# A minibinder for an SRPBCC family protein

The target was an SRPBCC family protein from Actinomycetes.

Target sequence: MLTVEVTETFPCTPDELLDFVMDVERYALVDRKLHPVLWTRREGDRLEFAFRPRLVGLPAPKTVARARLTPGRRIDIELAPPPANRLTKLASDFDASFVCTPVEGGTRLVRTLNFRFRPPLRWLAEPLMRRPLTADVREEVRLAKEYIQRQKRSA

Starting minibinder sequence: SEETVRRIREAVEILRQMVKSAKEEQPEPDDLSPIKLVRALFDFVGANIIKHLVEPNGGGNLSPEEKKVIEDYKKVKKEFEEFAEKVEKKANQ

Co-folded model of the target and the binder:
């Protein structure tokens, strides 16, 4: 399994950060892996959305993801079940999370991505993807922090 | 090594499954992303065949097992590219 994890402190509440992440079209401004977002459907704390992923320069088909918000605490993301993502899941499964812990002056975020490649592809893919994917997620989180900082200055 | 050949053989089997799935799903002419994904994975496995099987043997001393897995890769790749060409031709109409 390939796991990428980035930790950062944000100058906002957990609810503010998680609301930003749940607004996927807005979050795509800071996460180039989500570009473009094709559609979204939200029902309360559950979100389903489609996008064309950009994973370290690899072309990927339309992906449908499901996000579940636990207010004030976390967002969990997984691939929507078949018939969605059928071809992608032959190569790999995927889940991710945004986990918030309140801290003095803000929120500590732990952003995690997990790729479960099929065993023969794991040997081939993990060494090539680890470094570029880690850099991409660090950039995502850096841009997300800057976005929140600008919002706070304008408020 | 035997482990390297086994891993590549298993990767070729996944590629075979992906070609079958792509044919069953019938990609839309205006959405070639399934074709692009499968082609990227063929390129990835092909590069690993070269790096781990061909280059270590100097291009000439492949075992029967190494030759067989390379032959299987070529067969599945040919099947895929024939299918992909049909889909791409329709997309250009």
């Amino acid at each position: 399994m390939l796991t990428v994890e980035v930790t950062e402190t944000f100058p906002c509440t957990p609810d503010e950060l998680l609301d930003f992440v749940m607004d996927v079209e807005r979050y795509a401004l800071v996460d180039r892996k989500l570009h473009p977002v094709l559609w979204t459907r939200r029902e309360g704390d559950r979100l389903e959305f489609a996008f064309r992923p950009r994973l370290v320069g690899l072309p990927a088909p339309k992906t449908v993801a499901r996000a579940r918000l636990t207010p004030g605490r976390r967002i969990d993301i997984e691939l929507a079940p078949p018939p969605a993502n059928r071809l992608t899941k032959l190569a790999s499964d995927f889940d991710a999370s945004f986990v918030c812990t309140p801290v003095e002056g803000g929120t500590r975020l732990v952003r995690t991505l997990n790729f479960r490649f099929r065993p023969p592809l794991r040997w081939l893919a993990e060494p090539l993807m680890r470094r570029p994917l880690t850099a991409d997620v660090r950039e995502e989180v850096r841009l997300a922090k800057e976005y929140i900082q600008r919002q706070k200055r304008s408020a | 090594s035997e482990e390297t050949v086994r891993r590549i053989r298993e990767a070729v089997e996944i590629l075979r499954q992906m070609v079958k799935s792509a044919k069953e799903e019938q990609p839309e002419p205006d959405d070639l992303s399934p074709i692009k994904l499968v082609r990227a994975l063929f390129d990835f496995v092909g590069a690993n065949i070269i790096k781990h099987l061909v280059e270590p043997n100097g291009g000439g001393n492949l075992s029967p097992e190494e030759k067989k897995v390379i032959e299987d890769y070529k067969k599945v790749k040919k099947e895929f590219e024939e299918f992909a060409e049909k889909v791409e031709k329709k997309a250009n109409q």

All structures and effects on binding described here were predicted by computation rather than measured.

## Helix contacts near target Pro61, Trp123 and Leu124

The first variant carried p.Ser33Tyr in binder helix 2, where the serine had hydrogen-bonded to target Arg52 and rested against target Pro61. Predicted affinity decreased sharply, and the starting design remained the running best. The variant could not be placed on the target with confidence. A tyrosine ring was probably too bulky for a site where a short side chain had brought its hydroxyl close to the target.

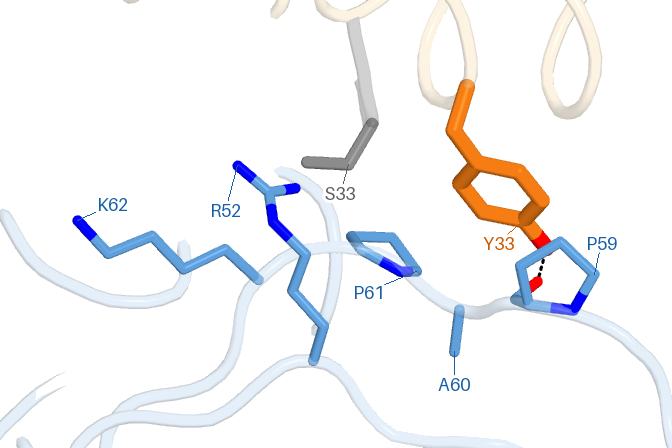
The site of p.Ser33Tyr, with the old side chain in gray, the new one in orange, and target Arg52, Pro59, Ala60, Pro61 and Lys62 in blue. Only one of the repeated predictions is pictured each time, with dashes for its possible hydrogen bonds; some don't hold up in repeat predictions, and the text doesn't count them.

Farther along helix 2, p.Phe44Leu replaced a ring that lay against target Leu124, Ala125 and Leu128. The modelled interaction got stronger, and this variant became the running best. Leu44 touched only target Leu124, so the contacts alone did not explain the gain. A smaller, branched side chain may have fitted this aliphatic surface with less strain.

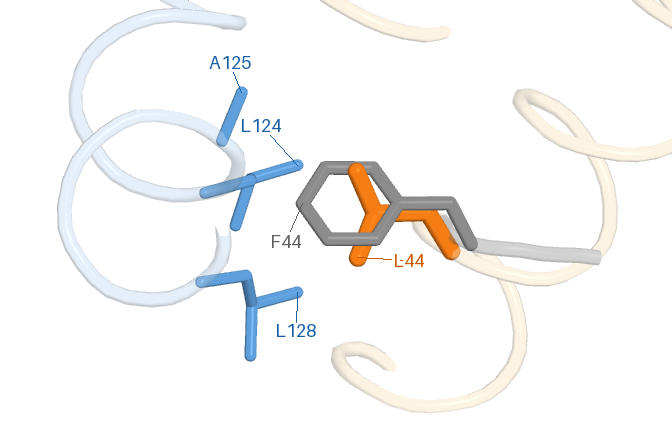
The mutation p.Phe44Leu beside target Leu124, Ala125 and Leu128.

On that background, p.Pro34Met changed a proline near the start of helix 2 that touched target Pro61. A large decrease in predicted affinity followed, and the proline was retained. No reliable bound arrangement emerged for the variant. Proline restricts the backbone and often suits the first turn of a helix, so it may have held this end in shape as flexible methionine could not.

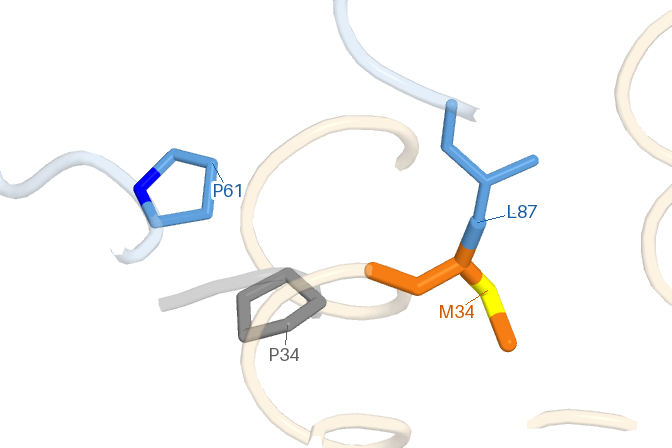
The site of p.Pro34Met, with target Pro61 and Leu87.

In binder helix 1, p.Arg7Ser shortened a side chain that leaned on target Trp123. Predicted affinity was essentially unchanged, and the mutation was not carried forward. Ser7 only grazed target Pro120 and Trp123, which suggested that the arginine's contact with the indole ring had contributed little.

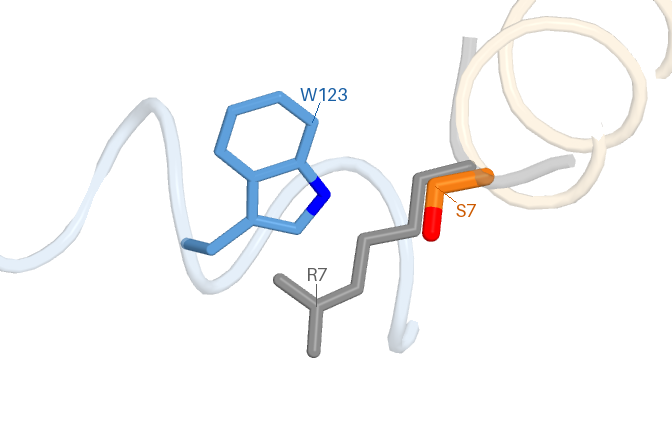
The mutation p.Arg7Ser next to target Trp123.

## Around the target helix bearing Leu87

The mutation p.Leu37Phe altered a helix 2 residue that contacted target Pro61 and Leu87. Predicted affinity increased, making this the new running best. Phe37 kept both partners and also reached target Ala60 and Thr88, while binder Ile8 gained a contact with target Trp123. The broad aromatic ring probably filled the space between the target's loop and helix more completely than leucine had.

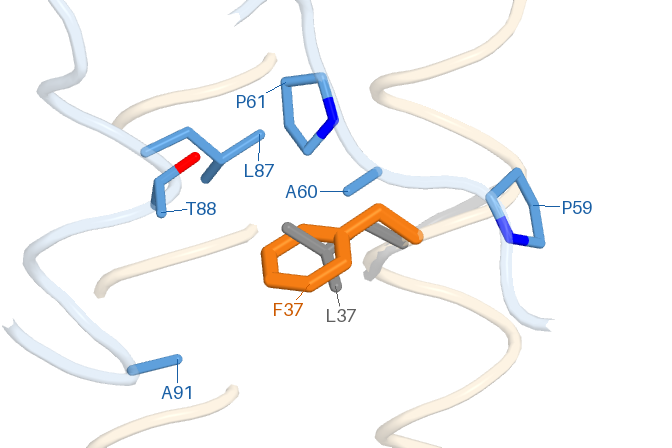
The site of p.Leu37Phe among target Pro59, Ala60, Pro61, Leu87, Thr88 and Ala91.

Next, p.Ala22Pro replaced a helix 1 alanine that had no persistent contact with the target. The modelled interaction weakened, so alanine stayed. Pro22 made no lasting contact either, pointing to an indirect cause. Proline lacks the backbone amide hydrogen needed within a helix, and it may have distorted the segment that presented neighbouring residues to the target.

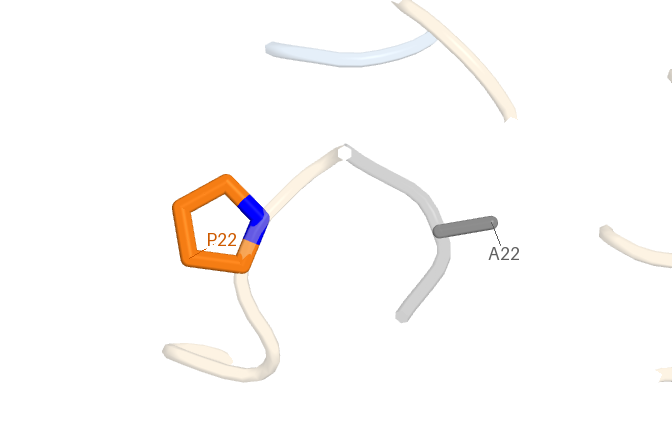
The site of p.Ala22Pro, with the old binder laid onto the new pose and no target residue near enough to draw.

One position earlier, p.Ser21Val changed a serine that only brushed target Arg86, Leu87 and Leu90. The result was a stronger modelled interaction, and Val21 joined the running best. The valine settled against those same residues, and binder Glu24 gained a salt bridge to target Arg86. A nonpolar side chain probably suited the leucines and the aliphatic stem of the arginine better than a hydroxyl did.

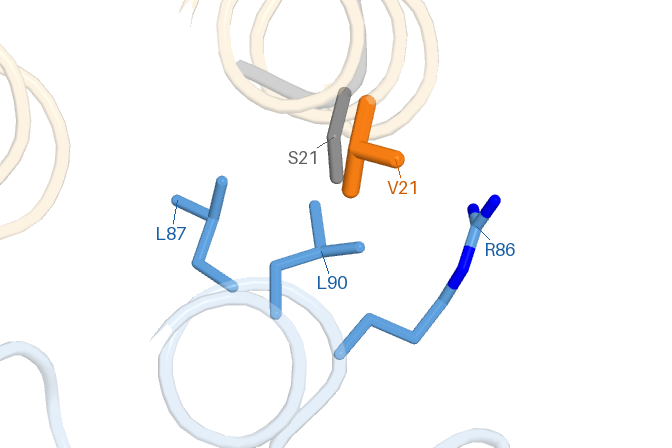
The mutation p.Ser21Val facing target Arg86, Leu87 and Leu90.

## Side chains facing target Pro59 and Arg86

In helix 2, p.Lys36Arg exchanged one positive residue for another where the lysine had lain against target Pro59. Predicted affinity held steady, and the running best kept its lysine. Arg36 touched the same proline, and its guanidinium group apparently found no new partner.

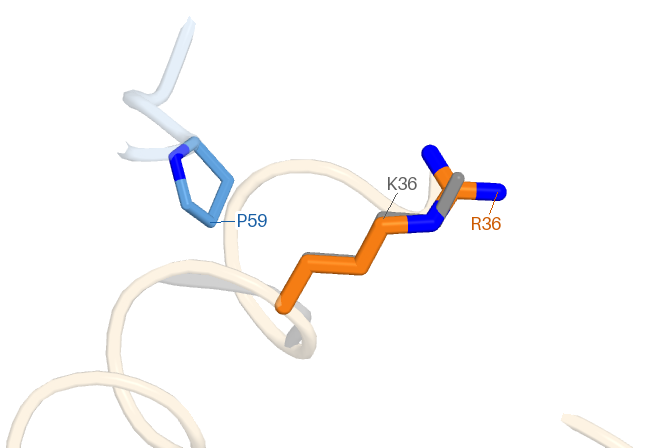
The site of p.Lys36Arg beside target Pro59.

At the same position, p.Lys36Ile removed the charge from the side chain touching target Pro59. The modelled interaction was about as strong as before, and this mutation was also left out. Ile36 maintained the proline contact, and binder Phe37 gained one with target Ala91. Lysine, arginine and isoleucine all offer a stretch of hydrocarbon, which may have been all this site required.

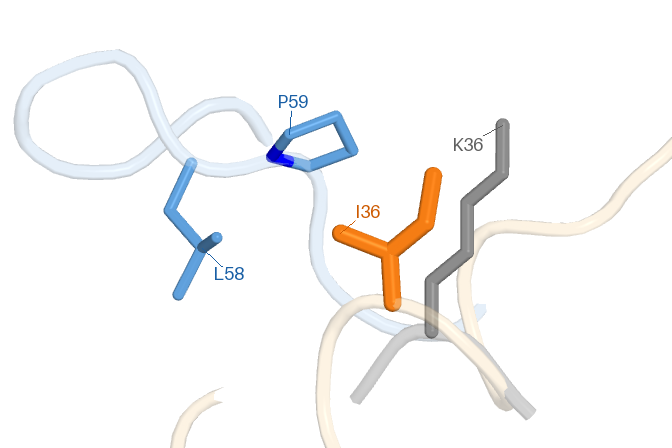
The mutation p.Lys36Ile with target Leu58 and Pro59.

Near the end of helix 1, p.Glu25Asp shortened an acidic residue that rested on target Arg86. No appreciable change in predicted affinity resulted, and Glu25 was retained. Asp25 did form a salt bridge with the arginine. Surface ion pairs compete with water, which may explain why this one brought no net benefit.

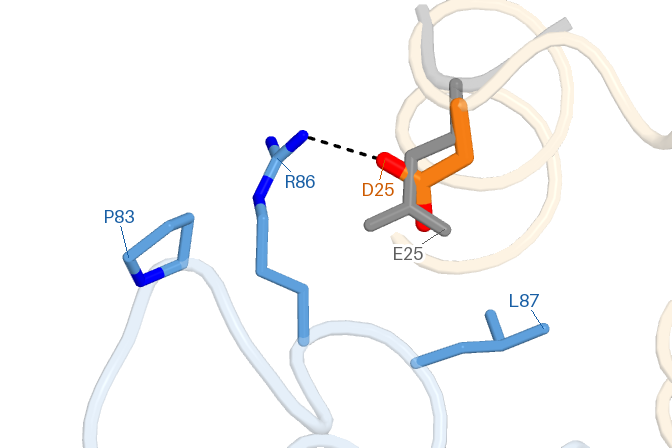
The site of p.Glu25Asp near target Pro83, Arg86 and Leu87.

## The hydrophobic centre and its surroundings

The variant p.Ile8Phe/p.Leu41Phe altered both contacting helices. Binder Ile8 had touched target Trp123, whereas Leu41 had scarcely reached target Ala91. Predicted affinity increased, and both mutations entered the running best. Phe8 remained against target Trp123, Phe41 engaged target Ala91 and Leu121, and binder Leu44 gained a contact with target Ala125. The ring at position 41 plausibly bridged two hydrophobic patches, while Phe8 offered the tryptophan an aromatic partner. Neither mutation was tested alone, so the gain could be assigned only to the pair.

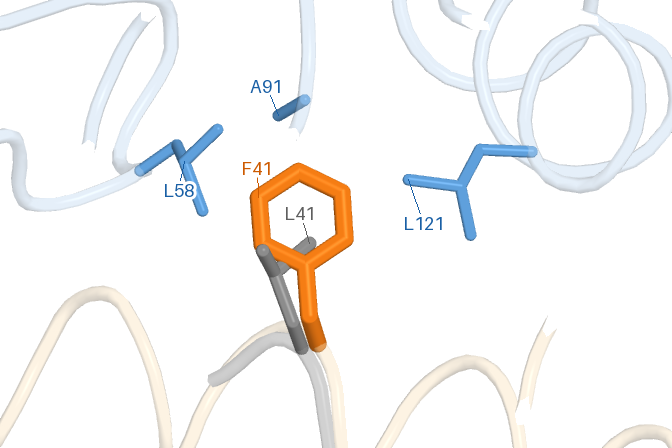
The mutation p.Leu41Phe with target Leu58, Ala91 and Leu121.

With p.Phe37Trp, a larger ring replaced the phenylalanine, which by then contacted target Pro59, Ala60, Pro61, Leu87, Thr88 and Ala91. The strength of the modelled interaction hardly moved, and Phe37 stayed. Trp37 exchanged target Pro59 for Leu58 and kept the other partners. Binder Ala40 also reached target Leu58, but binder Lys36 lost target Pro59. The site seemed to accept either aromatic residue, with gains and losses roughly cancelling.

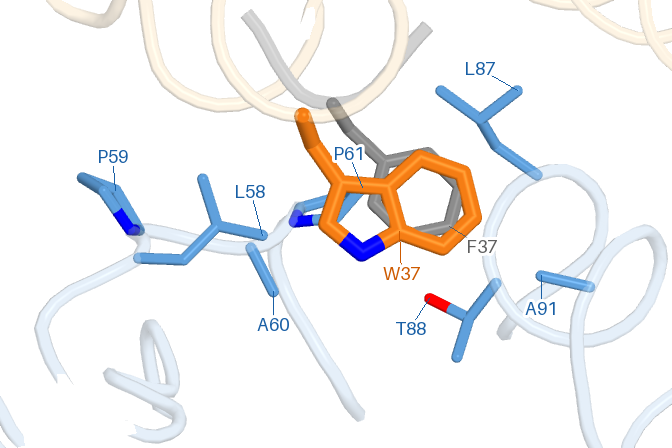
The site of p.Phe37Trp among target Leu58, Pro59, Ala60, Pro61, Leu87, Thr88 and Ala91.

The mutation p.Lys20Glu reversed the charge of a helix 1 residue that lacked any stable target contact. Predicted affinity remained similar, leaving the running best as it was. Glu20 likewise stayed clear of the target, so the charge at this position probably mattered little to recognition.

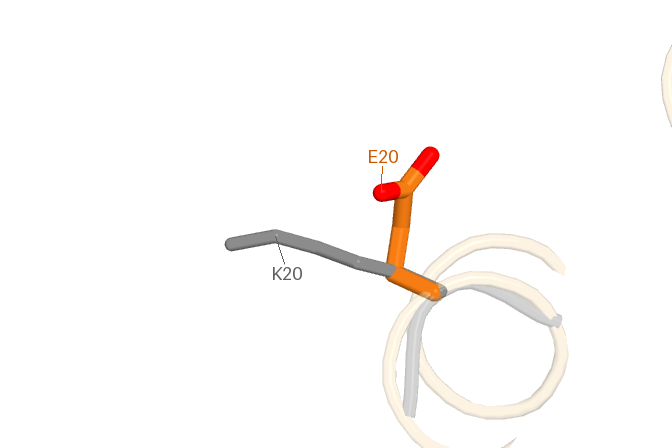
The site of p.Lys20Glu, with no target residue close enough to be shown.

Back in helix 2, p.Phe37Leu restored the starting residue in place of the ring that stretched from the target's Pro59–Pro61 loop to Leu87, Thr88 and Ala91. Predicted affinity decreased, and phenylalanine was kept. Leu37 touched target Leu58, Pro61 and Leu87 but no longer reached Pro59, Ala60, Thr88 or Ala91. Leucine had now ranked below phenylalanine in two backgrounds, supporting the inference that this space was better filled by an aromatic ring.

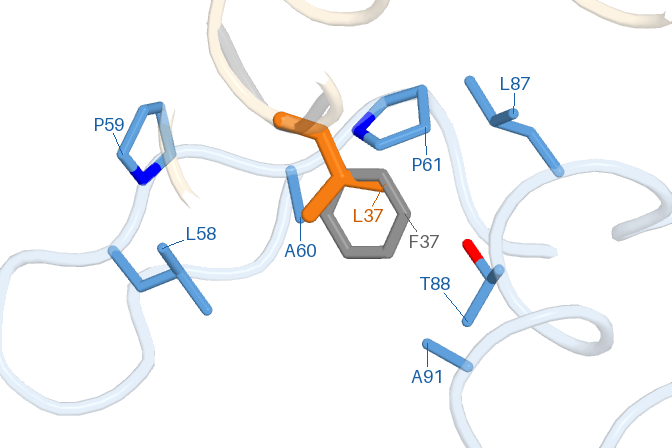
The mutation p.Phe37Leu with target Leu58, Pro59, Ala60, Pro61, Leu87, Thr88 and Ala91.

In p.Gln17Lys/p.His52Trp, the original helix 1 glutamine had contacted target Leu90, and the helix 2 histidine had contacted target Trp123. The modelled interaction got neither clearly stronger nor weaker, and neither mutation was adopted. Both new residues kept those partners, but Lys17 also brought a positive charge near target Arg118. Repulsion might have offset a benefit from the larger ring, or both mutations might have been neutral; the pair could not distinguish these possibilities.

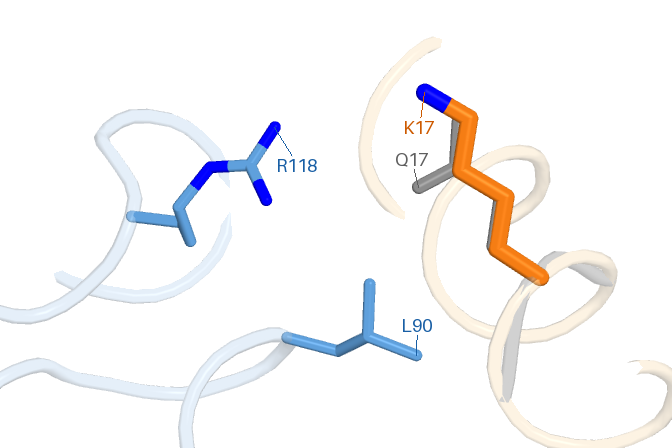
The site of p.Gln17Lys with target Leu90 and Arg118.

The variant p.Phe37Trp/p.Lys74Asp combined enlargement of the ring lying between target Pro61 and Leu87 with a charge reversal in binder helix 3, where the lysine had no regular target partner. Predicted affinity stayed level, and the running best was unchanged. Trp37 touched target Leu58, Ala60, Pro61, Leu87 and Ala91, while Asp74 remained out of contact. Once again, binder Ala40 gained target Leu58 and binder Lys36 lost target Pro59. Since tryptophan alone had made little difference, the helix 3 mutation was probably close to neutral too.

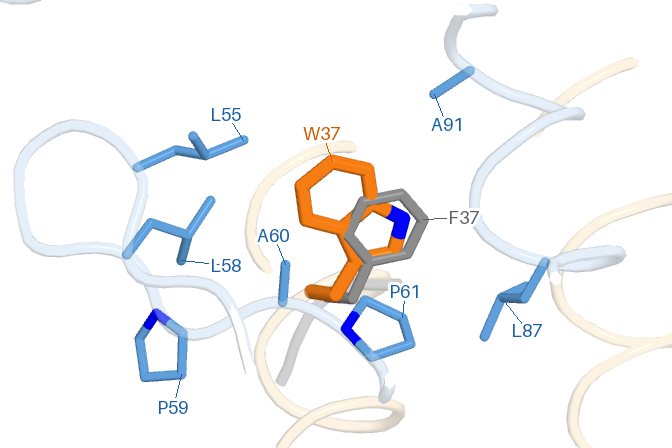
The mutation p.Phe37Trp among target Leu55, Leu58, Pro59, Ala60, Pro61, Leu87 and Ala91.

## The interface as a whole

The best design overall carried p.Ile8Phe/p.Ser21Val/p.Leu37Phe/p.Leu41Phe/p.Phe44Leu. Its predicted affinity was far higher than that of the starting design, and its interface was modelled with confidence.

Final minibinder sequence: SEETVRRFREAVEILRQMVKVAKEEQPEPDDLSPIKFVRAFFDLVGANIIKHLVEPNGGGNLSPEEKKVIEDYKKVKKEFEEFAEKVEKKANQ

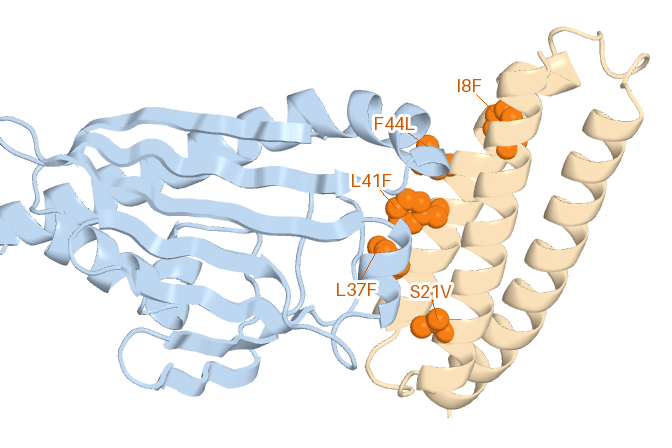
The whole final complex, with the target in pale blue, the binder in pale orange, and side chains that differ from the start as orange spheres.

The predictions favored a largely hydrophobic face across binder helices 1 and 2. Position 37 did best with an aromatic ring between the target's Pro61 loop and Leu87 helix, where phenylalanine sufficed and tryptophan added nothing. Valine was preferred to serine at position 21, against target Leu87 and Leu90, and leucine to phenylalanine at position 44, against target Leu124. Phenylalanines at positions 8 and 41 were favored as a pair, the former meeting target Trp123 and the latter Ala91 and Leu121. Binder Ile14, Met18 and Val38 extended this nonpolar face, and binder Glu24 and Asp31 formed salt bridges with target Arg86 and Arg52, respectively, although none of these positions was varied.

The mutations tried at binder positions 7, 17, 20, 25, 36, 52 and 74, some only in pairs, left predicted affinity much the same. The predictions disfavored proline within helix 1 at position 22 and, most strongly, tyrosine at position 33 or methionine at position 34. They supported keeping the compact serine and proline at the start of helix 2 and matching each nonpolar side chain to the space available.